Side-chain requirements for a minibinder against an archaeal UspA domain

An arginine near the C terminus of the target, a UspA domain-containing protein from Archaea, marked one end of the binding site. The strand leading up to it was flanked by helices and a leucine-rich loop. All structures and binding effects described here were computational predictions, with no experimental measurement behind them.

Target sequence: MYKKILIATDGSEHSEEAVRHGLTLAKRSSASVTALYVVEVTHPSRSIASPTSLLLKEQIEEHRELGKEIVEKVVQKGKEMGVDVEPVVAEGHPANEIIEHAKDHDLVVMGTLGRSGFSHLLVGSVAERVVRHAPIPVLVVRFKEHG

Starting 80-residue minibinder: MEEEFDFDVEFDDDISSFSSDAKIVILKISNKLRLIVGEKDGKPIIGLADLDGNLLPKKRYKLTKELLEPHKEIFEVLSE

The binder's first strand initially paired with the target's, I24 bonding backbone to backbone with the arginine, target R142, and I26 with target V140. Substitutions always refer to the binder, and each mutant was built on and compared with the current lead, the best design up to that point.

In V25F's parent strand, V25 rested on target L139, while helical E73 grazed target L25 and S29; the mutant V25→F + E73→D changed both. Predicted binding was stronger, and it became the current lead. F25 reached target L107, P137 and L139, D73 hydrogen-bonded to target S29, and the pairing shifted so that I24 bonded to target V140. Fuller hydrophobic coverage and the polar contact may both have helped.

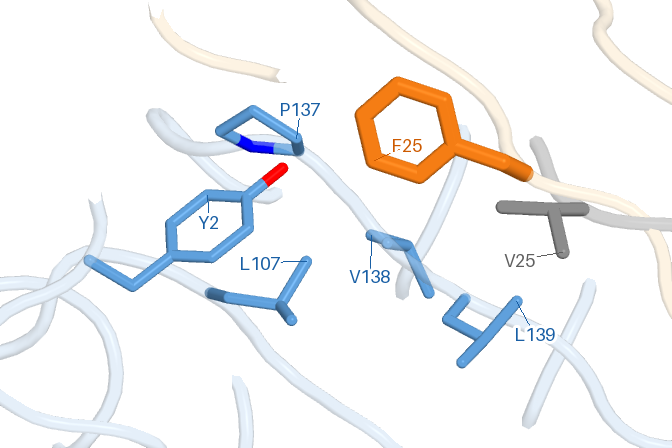
V25→F (old side chain gray, new orange) near target L107, P137 and L139 (blue), with the old binder overlaid on the new pose. The close-ups each come from a single predicted structure, whose polar contacts are dashed; the description keeps to bonds found in a majority of the models.

K23→V + I26→W altered the same strand, where K23 lay against target H21 and V141, and I26 against target L122 and V131. The calculation disfavored the pair. No reliable pose emerged; tryptophan may have been too bulky, or valine too short.

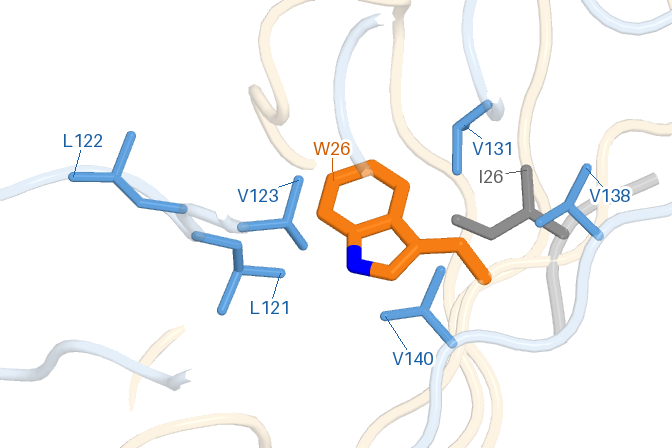
I26→W near target L122, V131 and V138.

D52→A + P70→D replaced an aspartate salt-bridged to target R132 and a proline whose backbone bonded to target M1. Predicted affinity was lower. The complex could not be modelled confidently, but alanine cannot form a salt bridge, and losing proline may have loosened its loop.

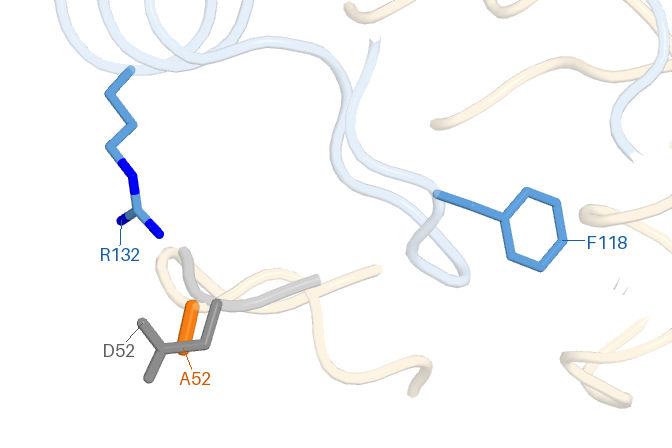
D52→A near target F118 and R132.

G53 brushed target F118, S119 and L121, and H71 hydrogen-bonded to target Y2, before the substitutions G53→V + H71→L. This mutant was expected to be a much weaker binder. Its placement was uncertain. Valine may have strained a loop suited to glycine, while leucine lacks histidine's hydrogen-bonding ring.

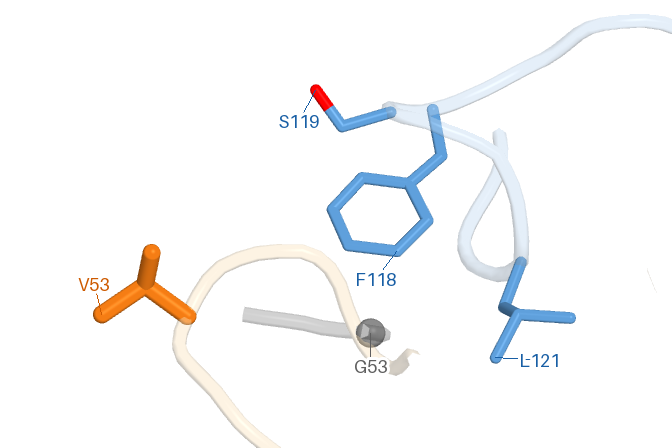
G53→V overlaid on the earlier pose, near target F118, S119 and L121.

A22→L + I24→W enlarged two residues: A22 bonded to the backbone of target R142 and touched K144, while I24 bonded to target V140 and leaned on R142. Predicted binding weakened. W24 contacted target H120, L121 and R142, but L22 lost its backbone bond and the strands slipped back to their starting register, perhaps to accommodate the bulk.

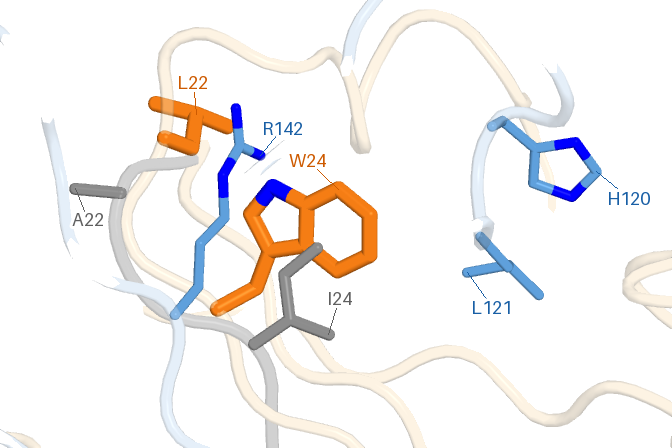
I24→W + A22→L near target H120, L121 and R142, with the old binder overlaid on the new pose.

I24→V alone trimmed the isoleucine lying against target V140 and R142. It was disfavored by the calculation. Valine still touched R142, but the V140 backbone bond disappeared, as did the packing of binder I15 and F18 on target H120 and L121. The extra methyl group apparently helped seat this region.

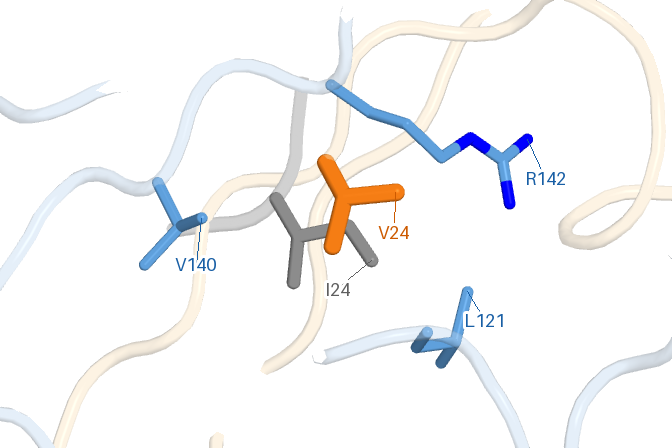
I24→V near target L121, V140 and R142.

In S19→N + E39→N, the serine had bonded through its backbone to target R142, and the glutamate had no persistent target contact. Predicted affinity rose, and both substitutions entered the current lead. N19 hydrogen-bonded to target R142 and the H120 backbone and packed against L121 and L122; binder I24 also reached L121. An amide bridging the target's loop and strand was a plausible cause, although N39, still without contacts, was not tested separately.

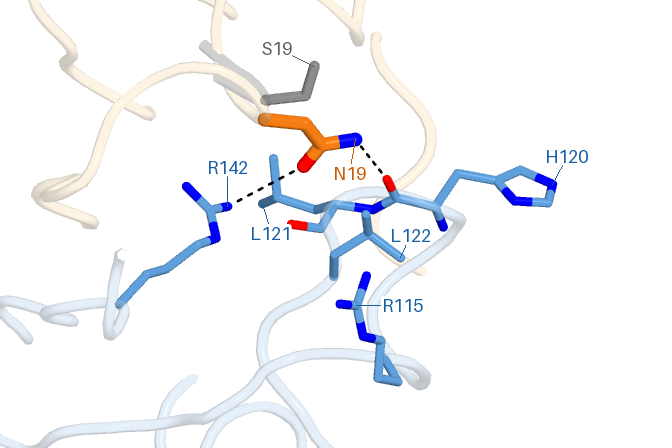
S19→N near target H120, L121, L122 and R142.

L51→Q + D52→L changed two neighbors that held target R132, through a backbone hydrogen bond and a salt bridge respectively. A weaker binder was expected. Q51 made no lasting contact and L52 merely skimmed target S119, so releasing the arginine probably carried a cost.

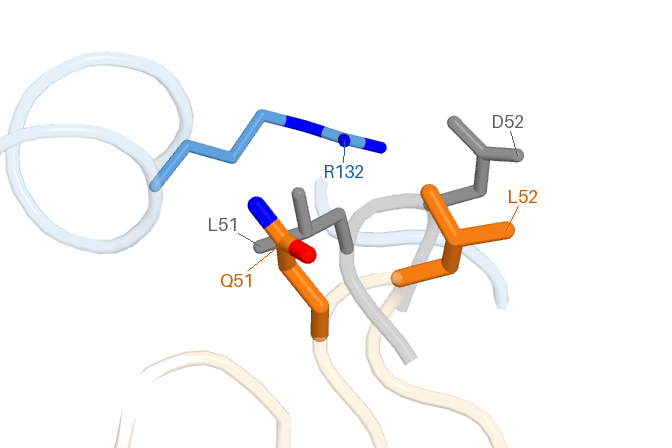
L51→Q + D52→L near target R132.

K23→I put a branched side chain where lysine lay along target H21 and V141. Predicted affinity fell. I23 kept H21 but exchanged V141 for target L139, suggesting that lysine's long, flexible chain fitted this surface better.

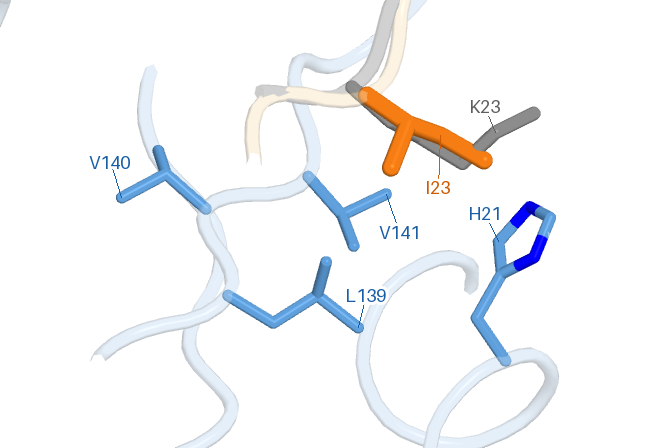
K23→I near target H21, L139 and V141.

N19→P + L51→K replaced the asparagine linking target H120, L121, L122 and R142, and the leucine bonded to target R132. The calculation disfavored this mutant. P19 kept only a backbone bond to R142, and K51 lost contact. Proline has no side-chain amide to offer, and lysine may have been repelled by R132.

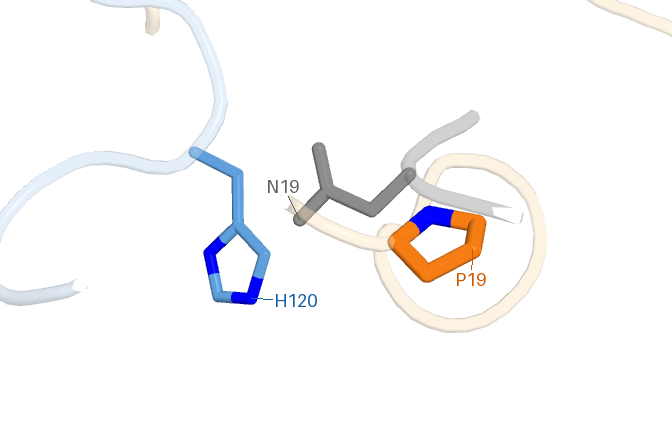
N19→P near target H120, with the old binder overlaid on the new pose.

S20→W + F25→V changed a serine with no stable target contact and the phenylalanine covering target L107, P137 and L139. Predicted binding was far weaker. No trustworthy pose was obtained. Uncovering the hydrophobic patch was a likely contributor, but the tryptophan could also have interfered.

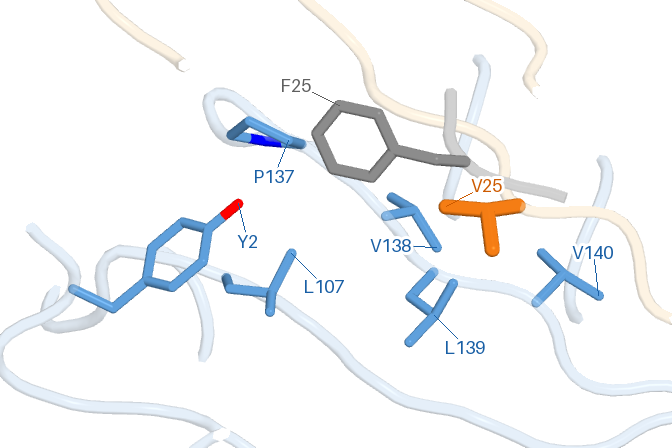
F25→V overlaid on the earlier pose, near target L107, P137 and L139.

F25→L + D73→E revisited that phenylalanine, together with the aspartate bonded to target S29. The mutant was expected to bind more weakly. E73 retained the hydrogen bond, whereas the new leucine reached only target L139, which suggested that spanning the patch took an aromatic ring.

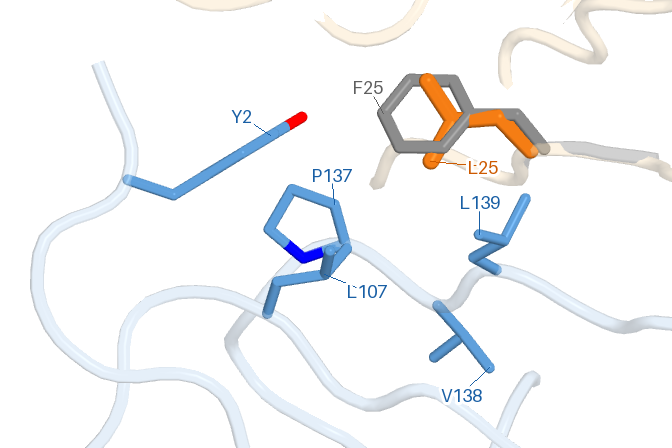
F25→L near target L107, P137 and L139.

L51→M varied only the leucine whose backbone bonded to target R132. Predicted affinity was lower. Methionine scarcely touched the arginine, and binder R34 lost its bond to the target V131 backbone. Since glutamine, lysine and methionine all forfeited the R132 bond, leucine's shape may have positioned this loop.

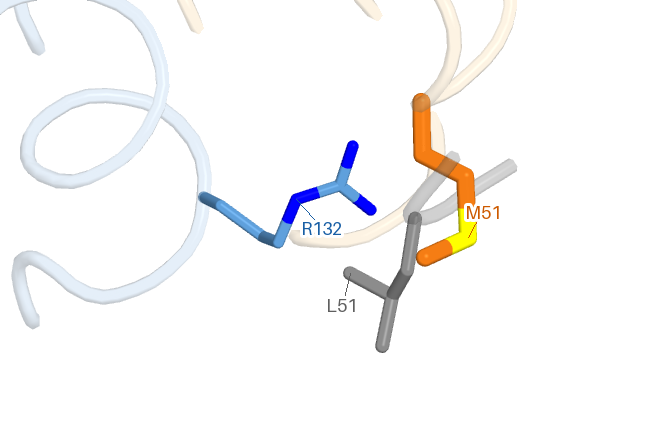
L51→M near target R132.

D73→E by itself lengthened the side chain hydrogen-bonded to target S29. This reversion was disfavored by the calculation. E73 only grazed target M1, L25 and S29. Glutamate had made the bond in the preceding double mutant containing it, so the shorter aspartate probably just held it more dependably.

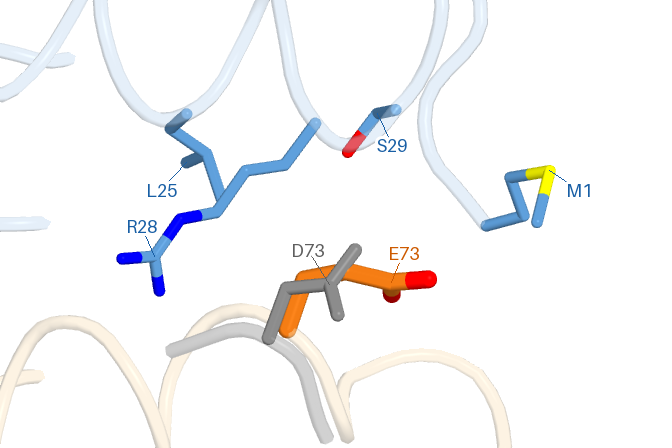
D73→E near target M1, L25 and S29.

D21→L removed a charge from a loop residue whose backbone bonded to target R142. The calculation favored it, making it the current lead. L21 kept that bond, and binder G53 gained a backbone bond with target L121. The leucine side chain made no new contact, so its benefit appeared indirect.

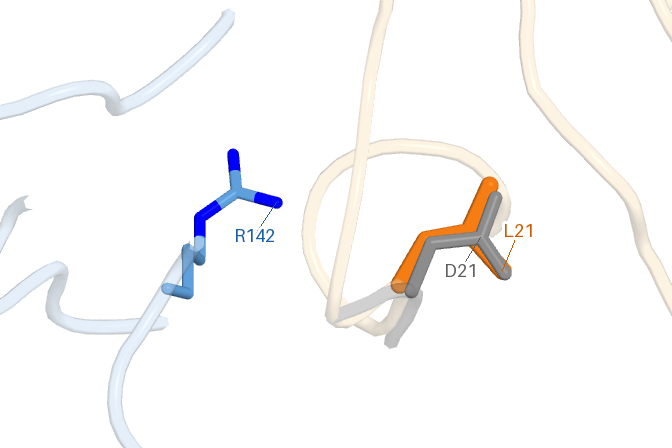
D21→L near target R142.

V9→L + I24→V combined a position lacking steady target contact with the isoleucine now packed on target L121 and bonded to V140. Weaker binding was predicted. L9 stayed uninvolved, and V24 kept the backbone bond but lost L121, while binder I15 moved from target H120 and L121 to F118. Valine again seemed too small to support packing on this loop.

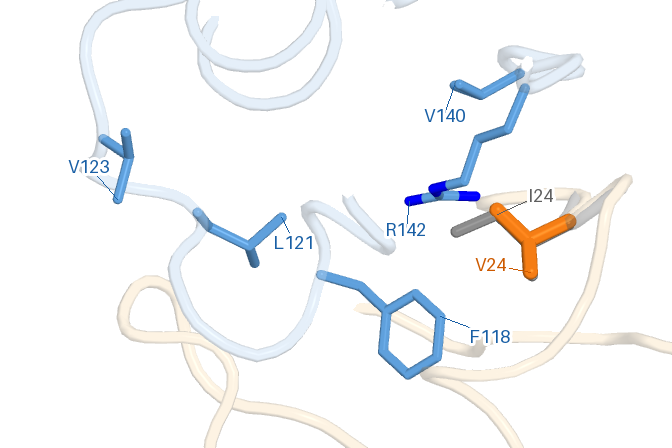
I24→V near target F118, L121 and V140.

L55→I + V77→I altered a leucine then without regular target contact and a valine resting on target H21 and L25. Predicted affinity was essentially unchanged, and the current lead was kept. I55 remained out of contact and I77 added target T24, so this helix face appeared to tolerate a larger group without rewarding it.

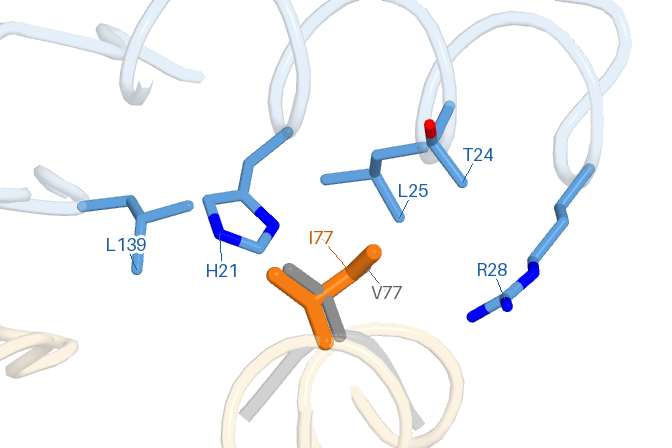
V77→I near target H21, T24 and L25.

A22→G + K23→I affected the backbone partner of target R142 and the lysine on target H21 and V141. The calculation strongly disfavored the combination. G22 paired with target K144, I23 moved to target E17 and F143, and N19 lost its hold on target H120 and L121. Glycine's flexibility may have compounded the poor fit of isoleucine, letting the strand slide.

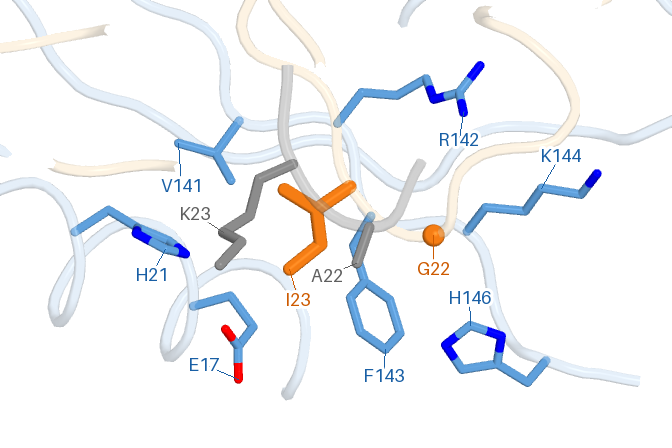
A22→G + K23→I near target E17, F143 and K144, with the old binder overlaid on the new pose.

L67→E placed a charge in the binder's second helix, where leucine had no sustained target contact. Predicted binding was much weaker. E67 made no contact either, yet A22 shifted to target K144 and N19 to target S116 and G117. Direct contacts could not explain this; the charge may have disturbed the binder's own packing.

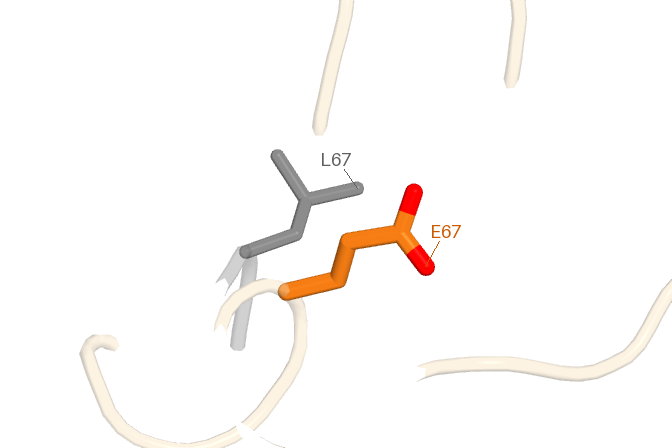
L67→E, with no target residue close enough to be shown.

The best design therefore carried S19→N + D21→L + V25→F + E39→N + E73→D. Its interface was modelled with confidence, and it was expected to be a far stronger binder than the starting design.

Final sequence: MEEEFDFDVEFDDDISSFNSLAKIFILKISNKLRLIVGNKDGKPIIGLADLDGNLLPKKRYKLTKELLEPHKDIFEVLSE

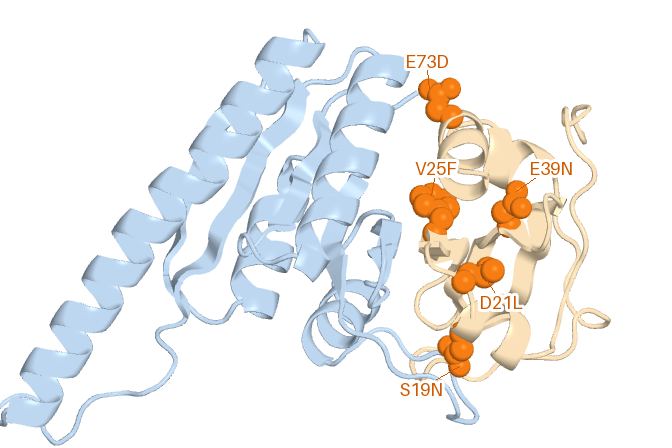
The final complex, with the target pale blue, the binder pale orange and the substituted side chains as orange spheres.

Overall, the predictions favored a binder strand pairing A22, I24 and I26 with target R142, V140 and V138. Along it, they preferred a long side chain at 23 against target H21 and V141, isoleucine at 24 against target L121, and an aromatic ring at 25 over target L107, P137 and L139. Around the strand, the favored design offered an amide at 19 to the target's H120–L122 loop, L51 and an acidic D52 to target R132, and a short acid at 73 to target S29. Leucine was preferred to aspartate at 21, and either valine or isoleucine served at 77.

The calculations argued against shortening the side chains at 23 to 25, replacing L51, or charging position 67. On the evidence of paired substitutions only, they also discouraged bulk at 22, 24, 26 and 53, glycine at 22, and the loss of P70 or H71.